Mutating a 65-residue minibinder against lumazine synthase

A phenylalanine on a helix is the landmark of this site, an aromatic patch in a surface that also offers leucines, a tyrosine and several lysines and arginines. The target is 6,7-dimethyl-8-ribityllumazine synthase from a Gammaproteobacteria bacterium, an enzyme of riboflavin biosynthesis. No laboratory measurement enters this account: the structures and the binding outcomes are all computed.

Target sequence: MERNKTVNKNLYTILAKTGKIDLASYNKTLLDKKIIIVKSNFHNEITLSIAFDFLNSLPDDLRNVTGVIEVPGSFEIPLIIKKILQKYNPDIVLAIGCIIKGDTKHNEYLASTIINALRNLSLEFTTPIINGVLTTENTQQAIDRAGKKYRKGCEFASNAELMINQLQKLDK

Starting binder sequence: MIIIDYKNLEELEEKLLKALKELKEEGIEHFDPDEPVIELRLKGTVMARIYIKSVEEAIKAVEEK

The landmark is the target's F52. Near it lie D53, L55, N56 and R63; L11, Y12 and L15 form a greasy helical patch; K20 to L23 offer a strand edge; and K148 and R151 add positive charge. The starting binder meets these with helix 1 (L9, L12, E13, L16, L20), strand 2 (L40) and strand 3 (M47 to Y51), plus Y6 and V62. Each mutant below is compared with the parent sequence, meaning the best design so far.

1. The first mutant combines K43N and M47I. Binder K43, in a loop, has no steady partner, while M47, on strand 3, lies against the target's Y26, F52, L55, N56 and R63. The computed annotation for the pair is affinity-reducing, so the parent sequence stays. I47 keeps F52 and R63 and adds a backbone-to-backbone hydrogen bond with A24, but loses the rest; N43 only grazes D60. Isoleucine is shorter than methionine, which may cost reach, though the pair hides each mutation's share.

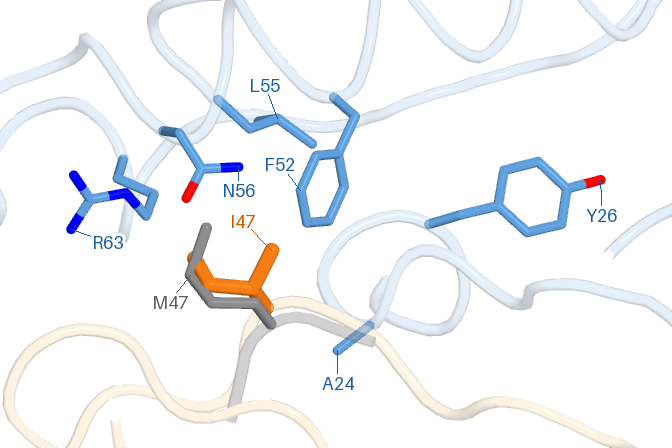
Close-up of M47I with target residues A24, Y26, F52, L55, N56 and R63 in blue, the old side chain in gray and the new one in orange. Dashes in these pictures mark polar contacts in a single prediction; only those that persist from model to model count as bonds in the text.

2. This mutant carries Y51Q alone. On strand 3, Y51 lays its ring against the target's K20 and pairs with it backbone to backbone. Y51Q is predicted to weaken binding to the target, and the parent sequence is kept. Q51 retains both contacts, and K53 even gains a backbone hydrogen bond with T18, so the contact pattern does not account for the loss. One possible reason is that glutamine lacks the broad aromatic face that tyrosine offers the lysine.

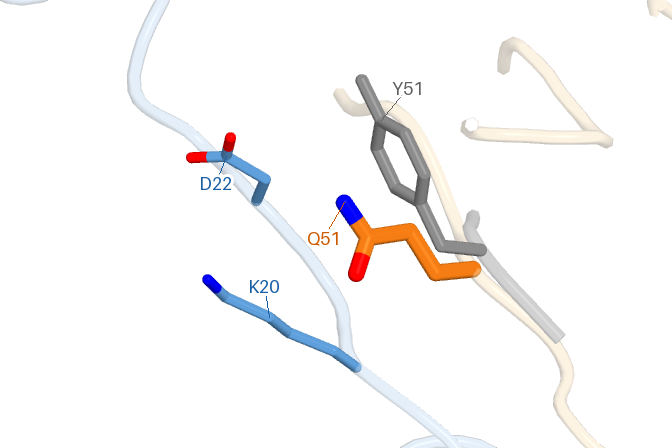
Close-up of Y51Q with target residues K20 and D22.

3. Here L16A is paired with A61I. L16, on helix 1, fills against the target's L11, Y12 and L15; A61, on helix 2, just brushes I14 and T18. Carrying both mutations, the binder forms a modelled interaction that is weaker than that of the parent sequence, which therefore stands. A16 reaches nothing steadily, while I61 does settle against I14. The likely reason is the loss of leucine's nonpolar bulk from the greasy patch, which I61 does not make up for, but the two effects are not separated.

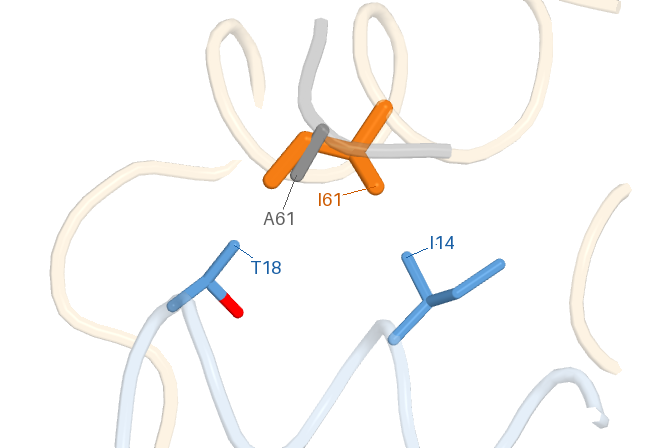
Close-up of A61I with target residues I14 and T18.

4. The next mutant is L9W. L9 sits on helix 1 and touches the target's N56 and R151. With L9W in place, the target is expected to be engaged worse than by the parent sequence, which is retained. W9 turns to F52 and D53 instead, and contacts further along the helix thin out: L16 loses Y12, L20 loses L15, and E13 loses its hydrogen bond to the backbone of L11. Tryptophan is probably too large here to leave the neighboring contacts undisturbed.

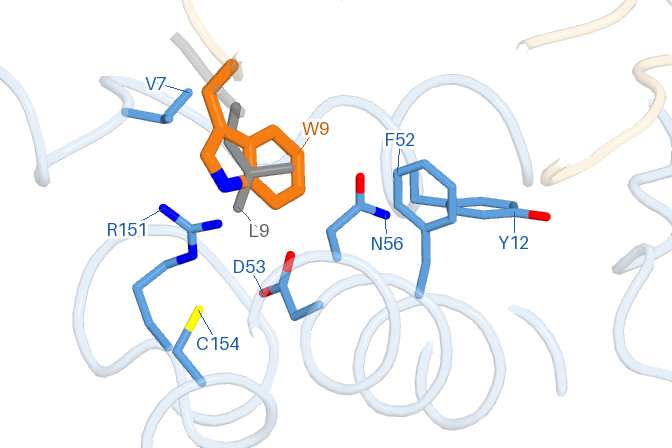
Close-up of L9W with target residues V7, Y12, F52, D53, N56, R151 and C154.

5. This mutant places two acids on strand 3, R49E and Y51E. R49 pairs backbone to backbone with the target's D22, and Y51 does the same with K20 while also covering its side chain. The computed annotation is strongly affinity-reducing, and the parent sequence remains. Both backbone pairings survive, but E51 no longer covers K20. K43 gains a salt bridge with D60, evidently not enough to compensate. A negative charge at position 49, close to the acidic D22, is a plausible culprit, though Y51E may contribute as much.

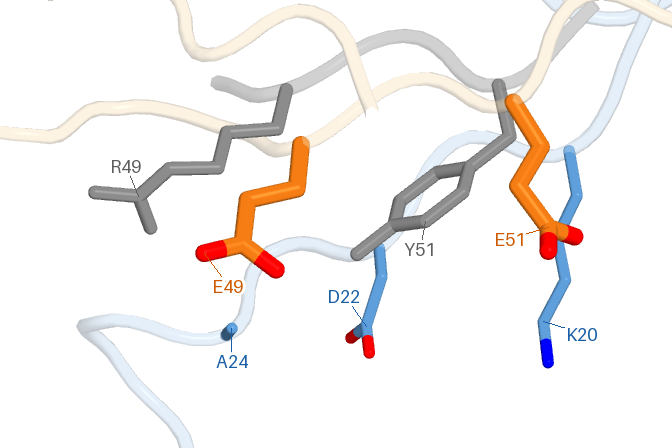
Close-up of R49E and Y51E with target residues K20, D22 and A24.

6. L40T changes a strand 2 residue whose one steady partner is the target's F52. It is predicted to weaken binding to the target by a large margin, so the parent sequence carries on. T40 makes no steady contact, and E13 also loses its bond to the backbone of L11. Threonine is smaller and more polar than leucine, so it likely leaves the phenylalanine without a greasy partner at this point.

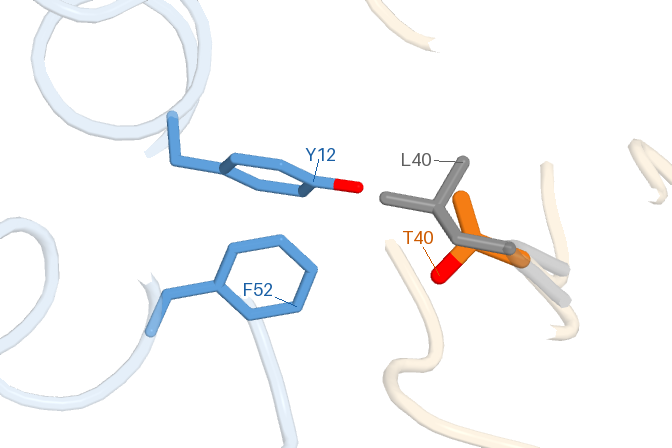
Close-up of L40T with target residues Y12 and F52.

7. E13R and L42N come together. E13, on helix 1, forms a salt bridge with the target's K148, hydrogen-bonds to the backbone of L11 and touches N10; L42, on strand 2, only skims N56 and R63. Carrying this pair, the binder is modelled as forming a far weaker interaction than the parent sequence, which is kept. R13 holds on to L11 alone, while N42 gains a hydrogen bond to R63. Putting a positive charge where K148 had an acidic partner is the likeliest problem, although L42N is not cleared.

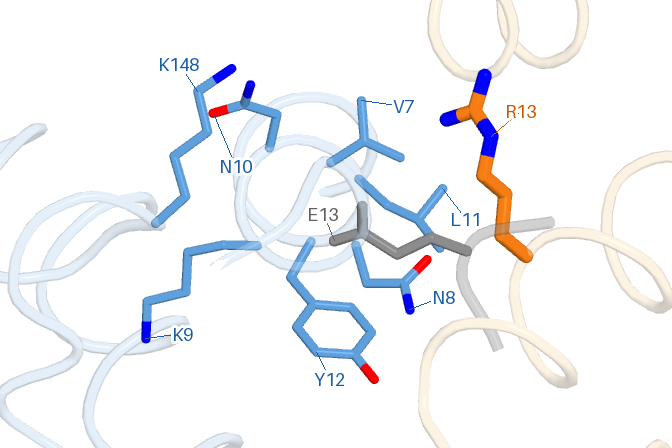
Close-up of E13R with target residues V7, N8, K9, N10, L11, Y12 and K148.

8. Two neighbors on strand 3 change in this mutant, V46I and M47Y. V46 only skims the target's S25 and Y26; M47 covers Y26, F52, L55, N56 and R63. With both in place, the target is predicted to be engaged far worse than by the parent sequence, which stays. I46 gains L55, but Y47 moves to A24, S25 and Y26 and gives up F52, L55, N56 and R63. Tyrosine's bulky ring probably cannot fill the space that methionine's slim chain does, with the caveat that V46I is present too.

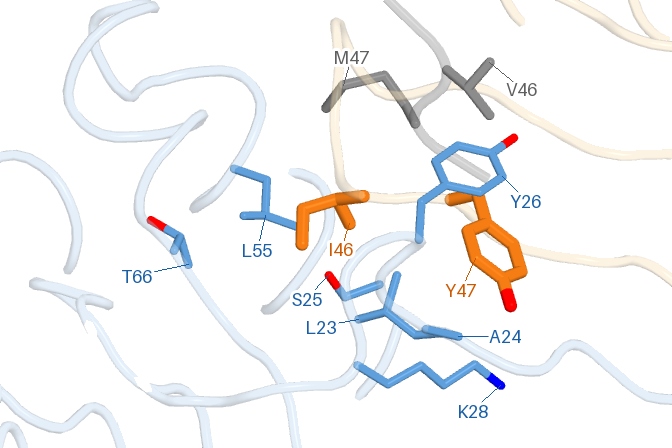
Close-up of M47Y and V46I with target residues L23, A24, S25, Y26, K28, L55 and T66.

9. A58L enlarges a helix 2 residue that lightly meets the target's L15 and T18. The computed annotation is affinity-reducing, and the parent sequence is unchanged. L58 does no more than graze T18, while on helix 1 L12 loses Y12 and E13 loses its contacts with L11. The added bulk finds no partner of its own and may disturb the fit elsewhere.

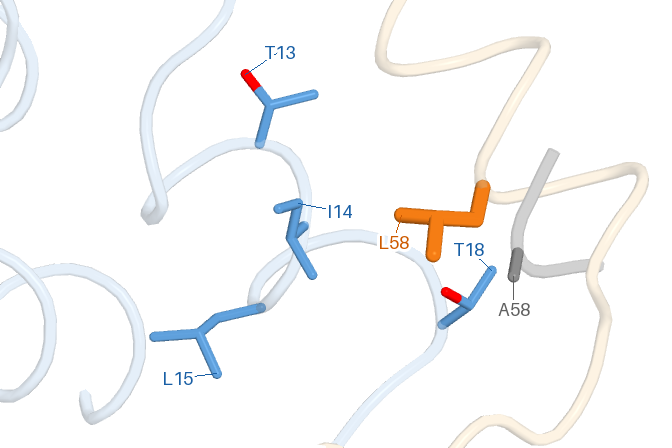
Close-up of A58L with target residues T13, I14, L15 and T18.

10. E13H is joined by A61I. In the parent sequence E13 bridges to the target's K148 and bonds to the backbone of L11, and A61 brushes I14 and T18. The pair is predicted to weaken binding to the target severely, so the parent sequence holds. The modelled binder shifts on the surface: H13 lies against K9, I61 gains I14, and L16 and L20 lose much of their hold on the leucine patch. Losing the full negative charge opposite K148 is a reasonable explanation, but A61I is a second suspect.

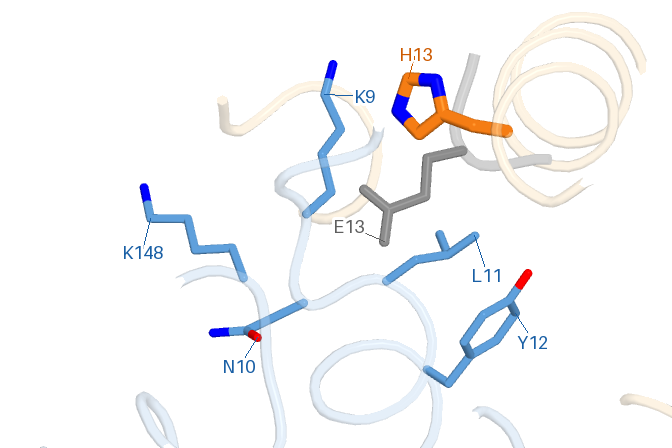
Close-up of E13H with target residues K9, N10, L11, Y12 and K148.

11. K53P alters a loop residue just after strand 3 that merely grazes the target's T18. Carrying K53P, the binder forms a modelled interaction that is stronger than that of the parent sequence, so P53 is carried forward in a new parent. P53 rests against G19, and K65 picks up V7. The gain may come from swapping a charged, loosely placed side chain for a compact nonpolar one.

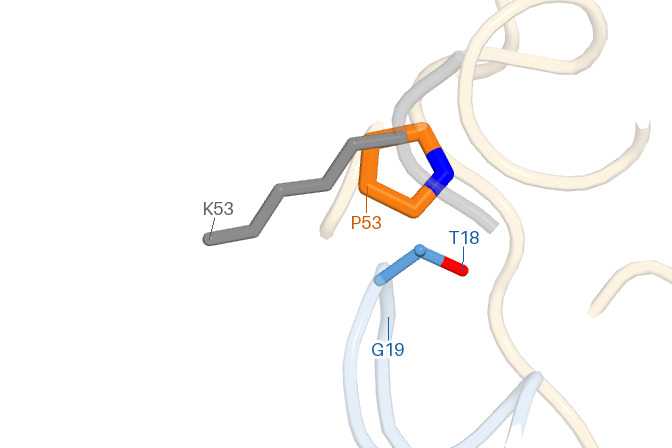
Close-up of K53P with target residues T18 and G19.

12. L42A and M47A trim two residues facing the same region. L42 skims the target's N56 and R63; in this parent sequence M47 contacts F52, L55, N56 and R63 and pairs through its backbone with A24. With both mutations in place, the target is expected to be engaged worse than by the parent sequence, which is retained. A42 touches what L42 did, but A47 keeps only the backbone pairing. Loss of methionine's nonpolar bulk fits the result, without ruling out a share for L42A.

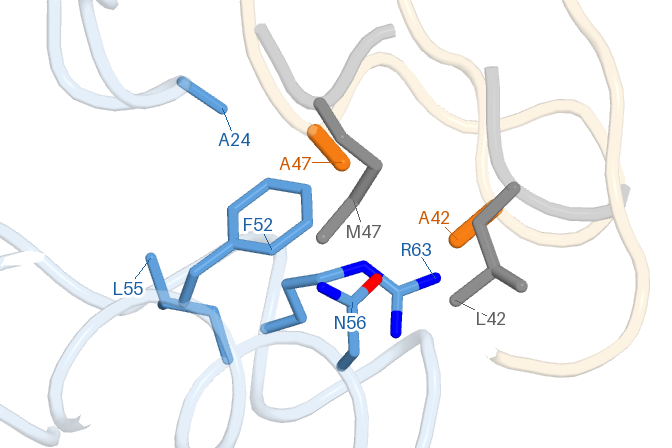
Close-up of M47A and L42A with target residues A24, F52, L55, N56 and R63.

13. L9D and M47I are introduced together. L9 touches the target's F52, N56 and R151, and M47 covers F52, L55, N56 and R63. The computed annotation is strongly affinity-reducing, leaving the parent sequence in place. D9 gains a salt bridge with R151 but sits near the like-charged D53; I47 keeps F52 and the A24 backbone pairing; and E13 loses its salt bridge with K148. A charge in a largely greasy spot, beside another acid, is a likely cause, with M47I a possible contributor.

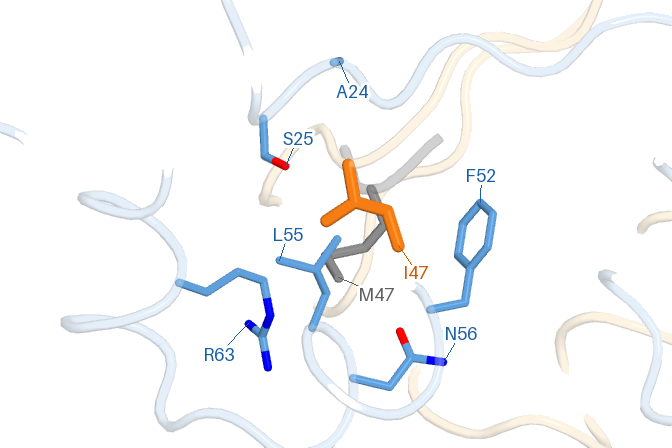
Close-up of M47I with target residues A24, S25, F52, L55, N56 and R63.

14. This mutant has L17R and R49K. L17, on helix 1, leans on the target's L11, and R49 pairs backbone to backbone with D22. The pair is predicted to strengthen binding to the target, and both mutations join P53 in the new parent sequence. R17 still leans on L11 despite sitting near the like-charged K148, and K49 keeps its pairing. Elsewhere L9 gains D53 and A48 gains I21 and F52, while L12 loses F52. Lysine preserves the positive charge near D22, but the contacts do not show which mutation brings the gain.

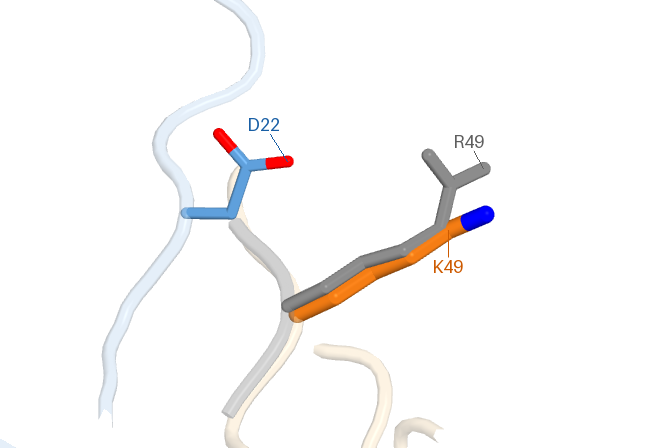
Close-up of R49K with target residue D22.

15. E13H appears with A58V. E13 holds the target's K148 and L11, and A58 grazes L15 and T18. Carrying the two, the binder forms a modelled interaction that is much weaker than that of the parent sequence, which stays. H13 turns to Y12, V58 gains L15, and V62 gains I14, yet R17 loses L11 and A48 loses I21 and F52. The new greasy contacts evidently do not repay the lost acid opposite K148, if that is indeed the cause.

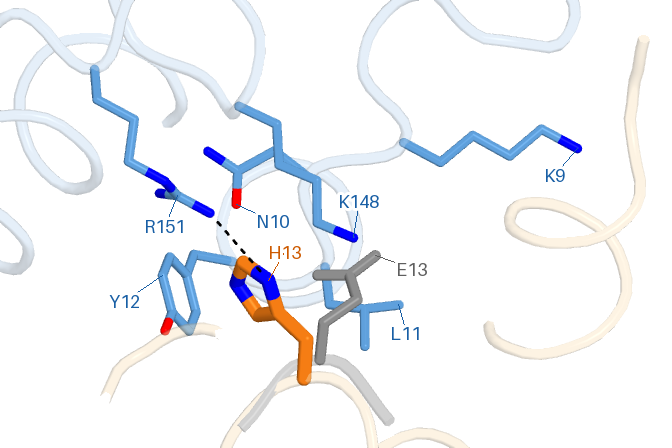
Close-up of E13H with target residues K9, N10, L11, Y12, K148 and R151.

16. Y6W and L40A change two strand residues. Y6, on strand 1, hydrogen-bonds to the target's N56 and lies against it; L40 covers F52. With both in place, the target is predicted to be engaged far worse than by the parent sequence, which is kept. W6 shifts to F52 and loses the hydrogen bond, A40 reaches nothing steadily, and L9 loses D53 and R151. Tryptophan lacks tyrosine's hydroxyl and alanine lacks leucine's bulk; either could be responsible.

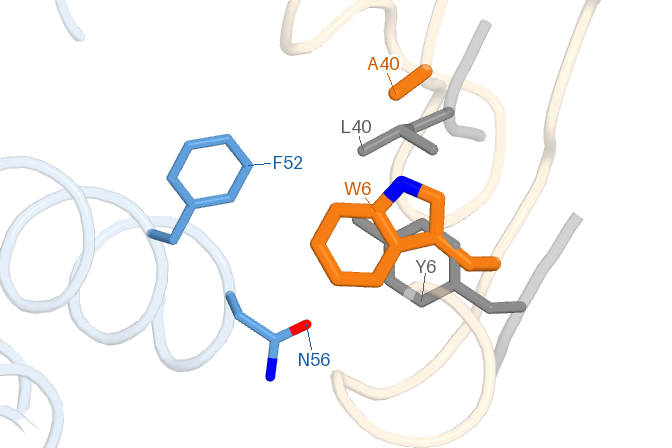
Close-up of Y6W and L40A with target residues F52 and N56.

17. E13R is combined with K65V. E13 again anchors to the target's K148 and L11, while K65, near the end of the chain, brushes R3. The computed annotation is strongly affinity-reducing, and the parent sequence stands. The modelled binder moves: R13 only grazes N8, V65 gains N10 and I14, and L9 loses D53 and R151. Like charges at R13 and K148 offer a simple explanation, with K65V not excluded.

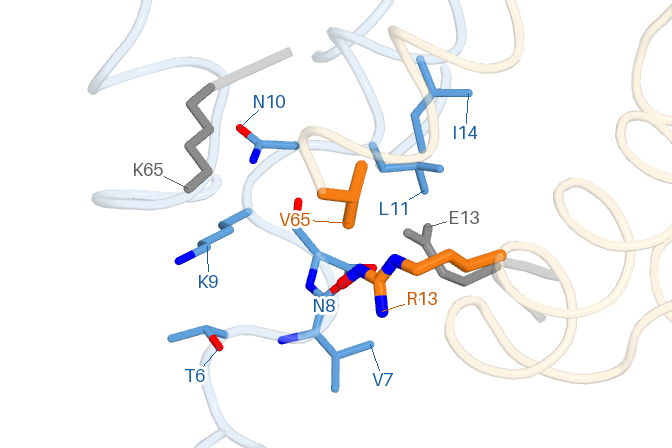
Close-up of E13R and K65V, with the old binder laid onto the new pose and target residues T6, V7, N8, K9, N10, L11 and I14.

The best design overall is therefore the parent sequence carrying L17R, R49K and K53P, predicted to bind far better than the starting binder.

Final binder sequence: MIIIDYKNLEELEEKLRKALKELKEEGIEHFDPDEPVIELRLKGTVMAKIYIPSVEEAIKAVEEK

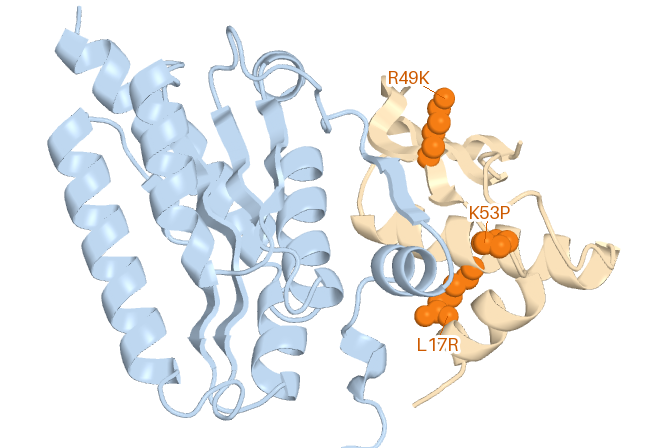
The whole final complex, with the target in pale blue, the binder in pale orange, and the side chains that differ from the start as orange spheres.

What does this target want from a binder? Around F52, the predictions favor flexible or compact greasy side chains: leucine at 40, where threonine alone costs a great deal, and methionine at 47, where isoleucine, tyrosine and alanine all fare worse, though always beside a second mutation. Leucine also suits position 9 better than tryptophan, and probably better than aspartate. L16 appears to serve the L11, Y12 and L15 patch, and Y6 to serve N56, but each was changed only in company.

Opposite K148, the predictions favor an acid at 13; every mutant with histidine or arginine there does much worse, again always with a partner mutation. Along the strand edge, tyrosine at 51 suits K20, and a basic residue at 49 looks safer than an acid near D22. Proline at 53 helps on its own, whereas arginine at 17 is supported only together with R49K. What to avoid, on this evidence, is polar or shortened side chains facing F52, lost negative charge opposite K148, and extra bulk at 58, where leucine alone is unfavorable. New contacts are not proof of improvement: several mutants gain some and are still predicted to bind worse.